# Substitutions in a minibinder against ribosomal RNA small subunit methyltransferase G

Target, from Thermoanaerobacteraceae: MKQKSIEMLVQGASSLGITLEMFHVEHFQKFYSLLLEWNQKMNLTAITEEEEVVIKHFLDSLSVIKSGKIKGGEKVIDIGTGAGFPGIPLKIVFPEIGLTLLEASKKKVNFLNFLSQVLLFEGIEVIHGRAEELGKVERFREKFDIATARAVAPLNILLEYAVPFVRVGGHFIAMKGRDIEEVYQCKNALEELKCEIEDVIEVRLPFSDILHHLIVVKKVDVLPSKYPRREKAIRTKPL

Starting minibinder, 74 residues: SDPAEVAQFEREVRQVERELAGEGVLSPDLRQILDFLIRTAAWLLAGRSAETRERYLAQARRTLKRLAEHARAQ

Co-folded model of the target and the binder:
Amino acid sequence: MKQKSIEMLVQGASSLGITLEMFHVEHFQKFYSLLLEWNQKMNLTAITEEEEVVIKHFLDSLSVIKSGKIKGGEKVIDIGTGAGFPGIPLKIVFPEIGLTLLEASKKKVNFLNFLSQVLLFEGIEVIHGRAEELGKVERFREKFDIATARAVAPLNILLEYAVPFVRVGGHFIAMKGRDIEEVYQCKNALEELKCEIEDVIEVRLPFSDILHHLIVVKKVDVLPSKYPRREKAIRTKPL
Amino acid sequence: SDPAEVAQFEREVRQVERELAGEGVLSPDLRQILDFLIRTAAWLLAGRSAETRERYLAQARRTLKRLAEHARAQ
Repeated sequence: MKQKSIEMLVQGASSLGITLEMFHVEHFQKFYSLLLEWNQKMNLTAITEEEEVVIKHFLDSLSVIKSGKIKGGEKVIDIGTGAGFPGIPLKIVFPEIGLTLLEASKKKVNFLNFLSQVLLFEGIEVIHGRAEELGKVERFREKFDIATARAVAPLNILLEYAVPFVRVGGHFIAMKGRDIEEVYQCKNALEELKCEIEDVIEVRLPFSDILHHLIVVKKVDVLPSKYPRREKAIRTKPL
Repeated sequence: SDPAEVAQFEREVRQVERELAGEGVLSPDLRQILDFLIRTAAWLLAGRSAETRERYLAQARRTLKRLAEHARAQ
């Protein structure tokens, strides 16, 4: 990465309350170089400009820390992680979290496995699978302190995919864009999924006019066994 | 100790690097990954308990082996 982009990463992280050491910067630089290399062979990201990657991927991912739910050592699942966002940036900064990356694309799983090996991560697992299937599996169901998702889907749909992984008293952090009107229309989904919105945090991405939101959802009781439903039900008859 | 363990791992990485070069499968990108692996191992081992250092070294050696296998399969 160019010196300017490194400075943006360090200064942007500092504005989010994160002090990056040189070895964190080296890990982000290696992540960037591998991301671009593999992106030539498959479609990992449409964002390839260096400063755009820093802002829209790295700093956007690190903004999850503003939720106040990551202290170090939590068991975290990143649902539909794609090329590793927000999971990999969070793991770089908080190496003690237990990170599970859930991704349906085998090609992306292969990239994430290679990346995790090169970065020498300890306490990371990359799972090829679908959220509505794995959310029923005992070793994953209600086992995580934190679930994260960065996806375009409506919040009520994201809740059904993610909440099954969250332990009672744990949190789902949904990374949403500028418009959050849907948040106030999810009462049924929240009740059925035994969770409640604890906070809505506005985040302005450093060095940009981009306004994003973190929707902090708390799991307040044990999830009924009927959830998550099959993909078709979630998609066509959302809660 | 940390310095001796890192020096030994670096020797292991450089031996694999020479083997891959002789086989014609050492790319510039792979060379950079191998250099990064040595630096990351040095960082991870620094100030750690013997048990933690053993875990990180075992992982680093597995990664080195997998990188060599990947290069030879190309």

The site lay across two helical stretches of the target and an adjoining loop. One stretch presented F23, E26, H27, K30 and E37, the other presented F114, Q117, V118 and L119, and the loop carried L120, F121 and E122. Binder helix 2 reached across both stretches, while helix 3 ran alongside the second and the loop.

All structures and binding outcomes here came from computation, not measurement. Each round made substitutions in the template, meaning the best design up to that point, and was judged against it.

## Round 1: Y56R

The Y56R variant was predicted to gain a great deal of affinity. On binder helix 3, Y56 had rested against target E122, and arginine formed a salt bridge with that glutamate. A positive charge probably suited the acidic loop residue better than a neutral ring did. Y56R entered the template.

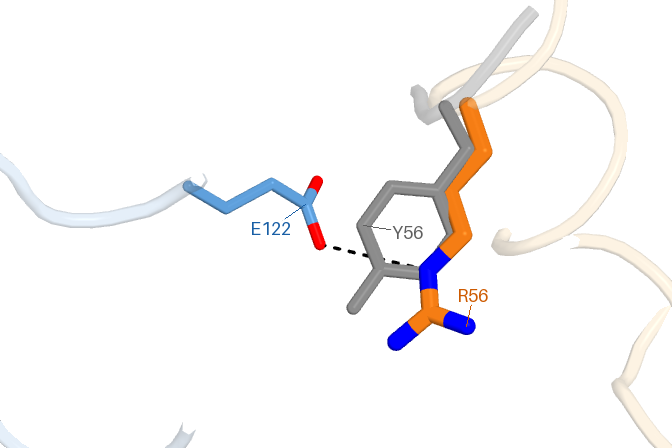
Y56R beside target E122, with the old side chain in gray, the new one in orange and the target in blue. Throughout, dashed lines are the polar contacts of just the one model drawn; the description keeps to bonds found in a majority of the models.

## Round 2: F36Y, L44V and R56M

Together, F36Y, L44V and R56M were predicted to strongly disfavor complex formation. Binder F36 had nestled among target E26, H27, K30, V118 and L119, while L44 met target L120 and R56 paired with target E122. The variant could not be placed reliably. An added hydroxyl, a shorter hydrophobe or the lost charge could each have contributed, and none was kept.

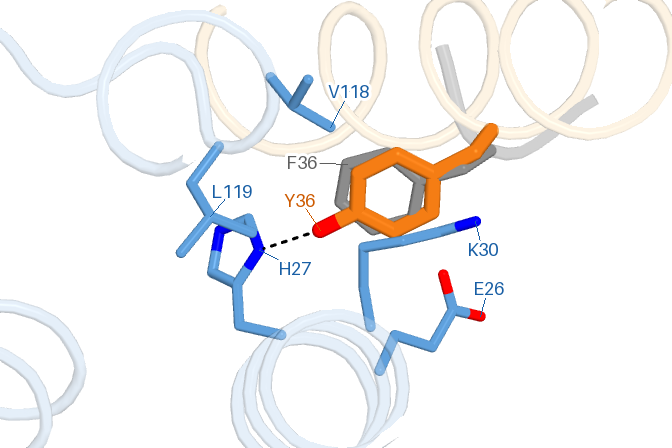
F36Y among target E26, H27, K30, V118 and L119.

## Round 3: I33Q

The I33Q complex was predicted to be far less tight than the template's. I33, on binder helix 2, had lain against target F114 and V118. No dependable arrangement emerged for the variant, but a polar amide was plausibly a poor substitute beside these nonpolar side chains. Isoleucine stayed.

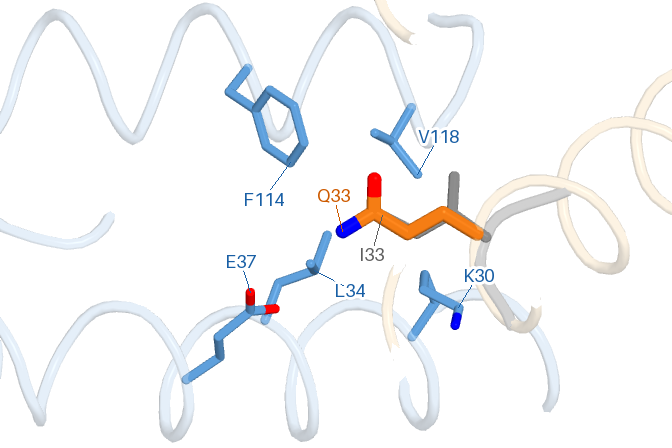
I33Q laid onto the earlier design's pose, with target K30, L34, E37, F114 and V118.

## Round 4: R66M

The computed binding call for R66M was a large gain. On binder helix 3, arginine had touched target Q117 and hydrogen-bonded to it. Methionine gave up that bond but lay against both Q117 and F114. Binder H70 also came into contact with F114, as I33 left it. Covering the aromatic ring with a flexible, nonpolar chain seemed worth more than the hydrogen bond. R66M joined Y56R in the template.

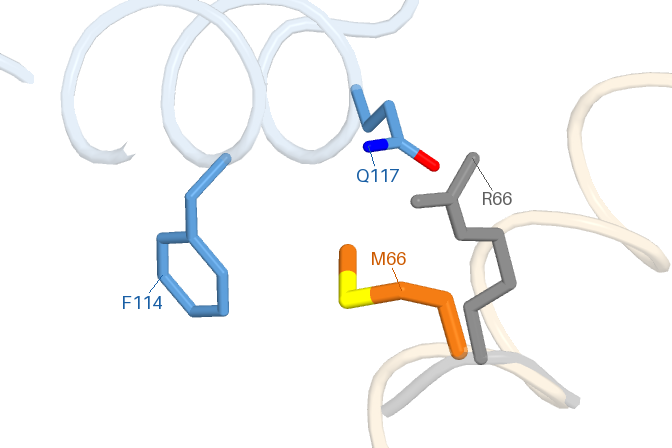
R66M with target F114 and Q117.

## Round 5: H70R

In the prediction, H70R looked like neither a better nor a worse binder than the template. Histidine and arginine both leaned on target F114 from late in helix 3, suggesting that this contact did not require the imidazole ring. H70 was retained.

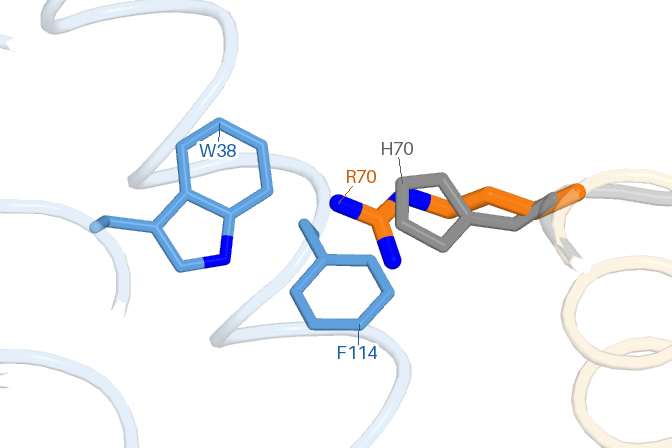
H70R with target W38 and F114.

## Round 6: D29N

The D29N variant roughly kept its predicted affinity. On binder helix 2, D29 had put a negative charge near target E37, and the neutral asparagine rested against that glutamate instead. Removing the like charge was apparently not enough to matter, and the template was unchanged.

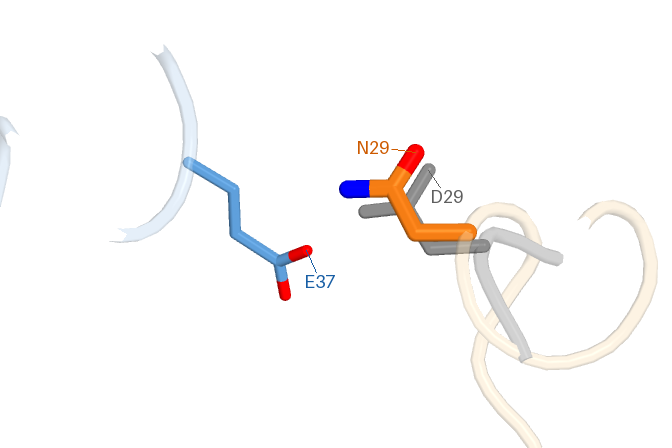
D29N beside target E37.

## Round 7: Q32E, W43R and K65E

Q32E, W43R and K65E together were predicted to leave complex formation essentially unaffected. Binder position 32 only grazed target K30 with either side chain, and position 65 had no lasting contact. W43, on helix 2, had covered target F23 and E26, whereas arginine retained just F23. These positions seemed peripheral enough to accept new charges. The set was not adopted.

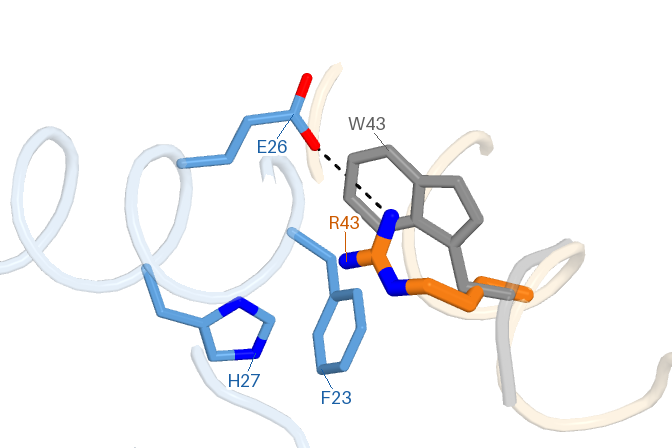
W43R with target F23, E26 and H27.

## Round 8: A60G

The modelled A60G complex held less tightly than the template's. The alanine methyl group on binder helix 3 had pressed against target L120, which glycine hardly reached. Binder T40 also lost L120, although I33 regained target F114. Looser packing around the leucine, or glycine's low helix propensity, may have been responsible. A60 stayed.

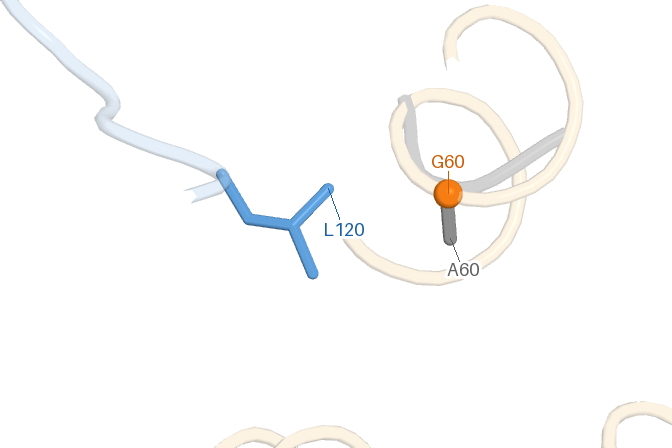
A60G beside target L120.

## Round 9: M66Y

For M66Y, the predicted binding call was a loss. Tyrosine met target F114 and Q117 as methionine had, while binder I33 picked up F114 and T63 added a hydrogen bond to Q117. These contacts did not explain the decline, though a rigid ring may have fitted less well than a flexible chain. M66 was kept.

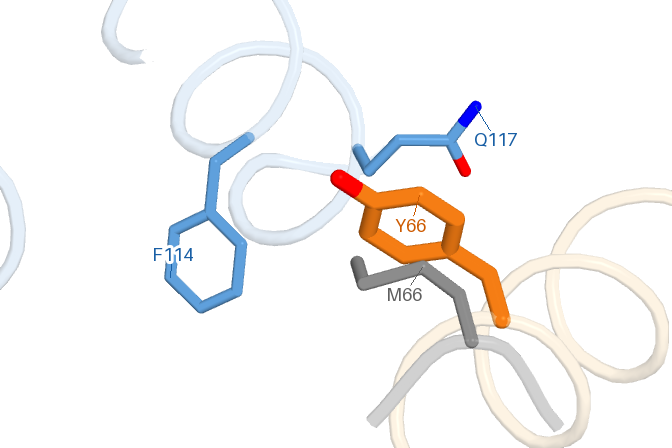
M66Y with target F114 and Q117.

## Round 10: T40M, W43L and R55K

The variant with T40M, W43L and R55K looked like a worse binder than the template in the prediction. Binder T40 had touched target H27 and L120, whereas methionine lay against F23, E26 and H27. L43 kept target F23 but not E26, and K55 did not sustain arginine's salt bridge to target E122. Binder A60 also lost L120, while R56 gained a hydrogen bond to its backbone. Reduced cover of L120 and the missing salt bridge were plausible costs that could not be separated. The template stood.

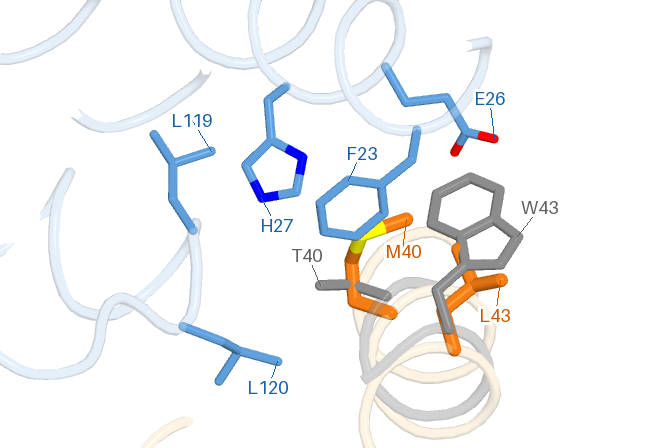
T40M and W43L with target F23, E26, H27, L119 and L120.

## Round 11: W43R

The W43R variant was computed to keep about the same affinity. As in round 7, arginine stayed on target F23 and gave up E26, and here binder I33 also reached target K30. The aliphatic stem of arginine may have stood in adequately for the indole. W43 remained in the template.

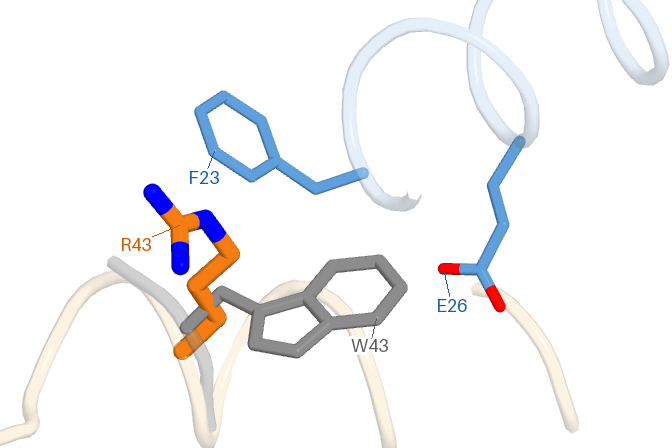
W43R with target F23 and E26.

## Round 12: L67M

L67M was predicted to disfavor complex formation by a wide margin. Leucine on binder helix 3 had sat against target F114, and methionine reached both F114 and V118, so the contacts alone did not account for the loss. The branched, less mobile leucine perhaps fitted this hydrophobic patch more exactly. L67 stayed.

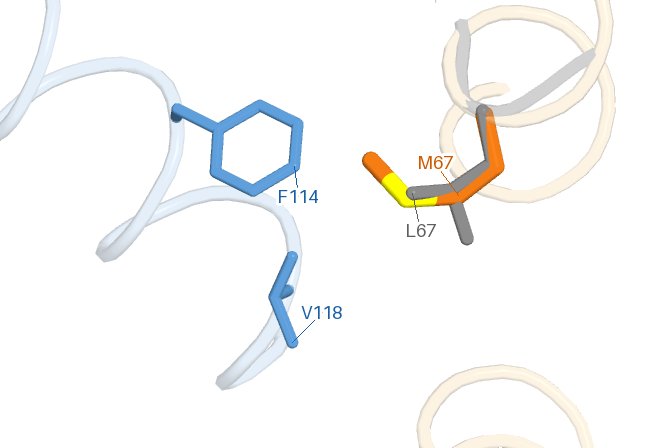
L67M with target F114 and V118.

## Round 13: L37K, T63K and H70R

With L37K, T63K and H70R, the complex was expected to be much less tight than the template's. Binder L37 and T63 had both flanked target L120, and T63 had also touched Q117 and hydrogen-bonded to its backbone. H70 had met target F114. The variant's placement was too uncertain to assign contacts. Because H70R alone had been neutral, suspicion fell on the lysines, either of which could have brought charge into a snug, largely nonpolar space. Nothing was carried forward.

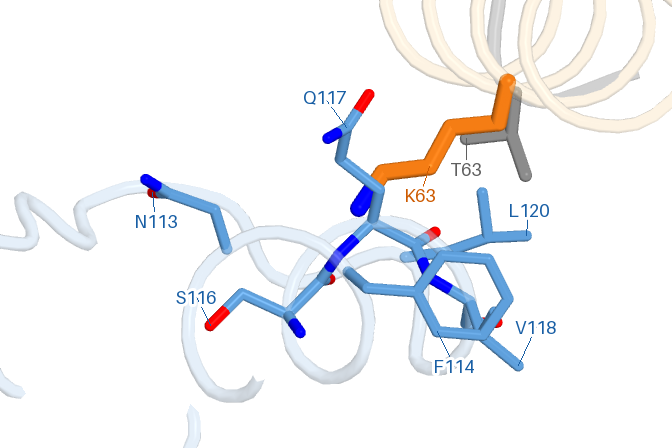
T63K laid onto the earlier design's pose, with target N113, F114, S116, Q117, V118 and L120.

## Round 14: L67K

The computed binding call for L67K was a large loss. Lysine gave up leucine's contact with target F114 and only brushed Q117 and L120 as the binder shifted. Binder D29 moved from target E37 to F114, I33 reached Q117, F36 traded V118 for L120, and T40 lost L120. Taken with L67M, this suggested that position 67 depended on leucine's shape as well as its nonpolar character. The template was retained.

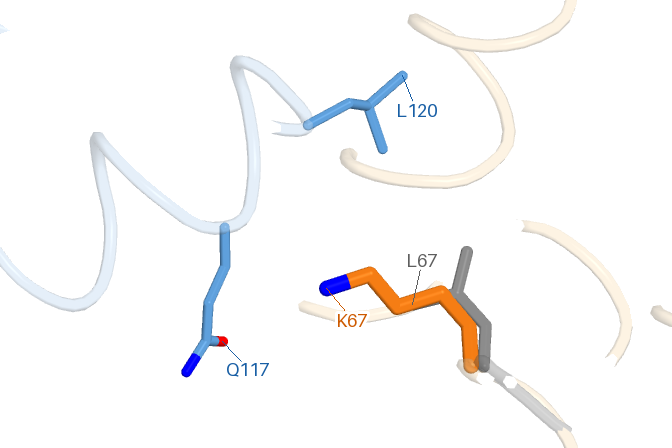
L67K with target Q117 and L120, the old binder laid onto the new pose.

## Round 15: F36V

As modelled, F36V looked like a far worse binder than the template. From helix 2, the phenyl ring had spanned both helical stretches of the site, and without it no trustworthy placement was found. Valine was probably too short to reach from target E26, H27 and K30 across to V118 and L119. F36 stayed.

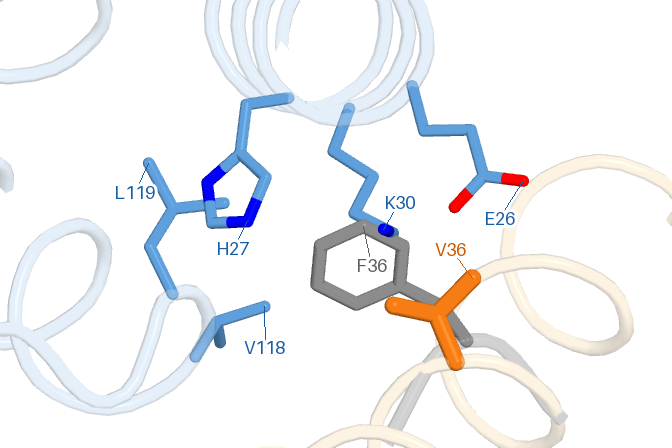
F36V among target E26, H27, K30, V118 and L119.

## Round 16: I33Q, R56F and Q59K

The variant with I33Q, R56F and Q59K lost much of its predicted affinity. Binder I33 had met target V118, but glutamine merely skimmed K30. F56 stayed against target E122 without the salt bridge. K59 preserved glutamine's contact with target L120 and its hydrogen bond to the F121 backbone, and also lay against F121 and E122. I33Q had been very costly alone and may have sufficed here, leaving the effects of the others unresolved. All were set aside.

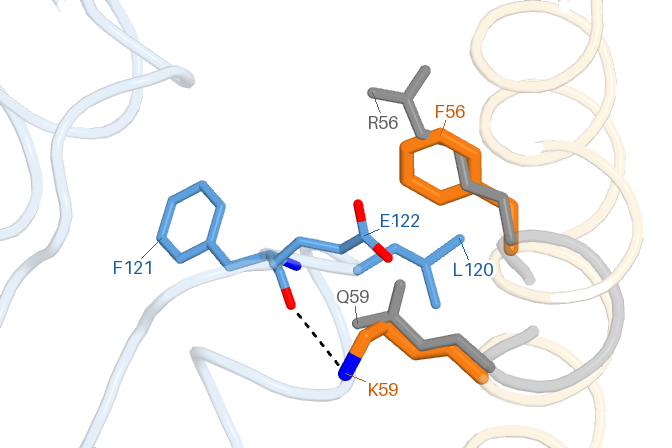
Q59K and R56F with target L120, F121 and E122.

## Round 17: D2A, D29L and W43R

D2A, D29L and W43R together were predicted to favor complex formation. Binder position 2, on helix 1, made no persistent contact either way. L29 removed the negative charge near target E37 and settled against S33 and E37, while R43 again kept F23. Elsewhere, binder R56 gained a hydrogen bond to the target L120 backbone, R39 came near the like-charged target K30, I33 lost V118, and A60 lost L120.

Since W43R and D29N had each been neutral, nonpolar packing by L29 was a plausible explanation, but no variant isolated it. All three substitutions were kept.

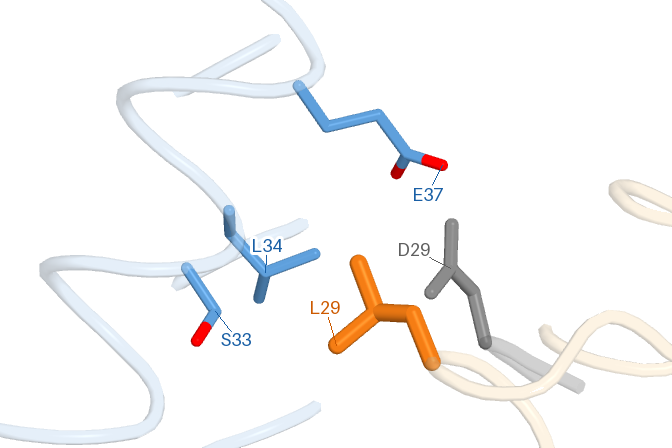
D29L with target S33, L34 and E37.

## The resulting design

The round 17 variant ranked best overall, with predicted binding far better than that of the start. It carried D2A, D29L, W43R, Y56R and R66M.

Final sequence: SAPAEVAQFEREVRQVERELAGEGVLSPLLRQILDFLIRTAARLLAGRSAETRERRLAQARRTLKMLAEHARAQ

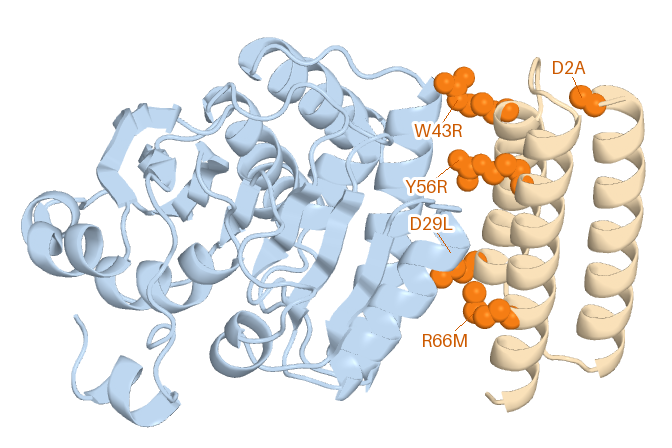
The whole final complex, with the target in pale blue, the binder in pale orange and side chains that differ from the start as orange spheres.

## What this target wants from a binder

The predictions favored well-fitted nonpolar side chains across the target surface around F114 and V118: isoleucine at binder position 33, phenylalanine at 36, methionine at 66 and leucine at 67. Hydrophobicity alone appeared insufficient, since valine at 36 and methionine at 67 fared far worse. Glutamine at 33, lysine at 67 and arginine or tyrosine at 66 were also disfavored.

Around target L120, the favored designs kept binder L37, T40, L44, A60 and T63, with Q59 and T63 hydrogen-bonding to the target backbone. Glycine at 60 was disfavored alone, whereas the evidence against lysine at 37 or 63 came only from a combination. Acidic target residues were met by arginines, with R39 at E26 and both R55 and R56 at E122. Among these, only R56 had its benefit isolated.

The edges were more forgiving. Binder positions 43 and 70 accepted arginine, and 32 and 65 accepted glutamate within a combination. At 29, neutralizing the charge changed little, while leucine belonged to the best design. Overall, the predictions favored preserving the shape of the nonpolar center, keeping new charges out of it, and placing arginine opposite target E122.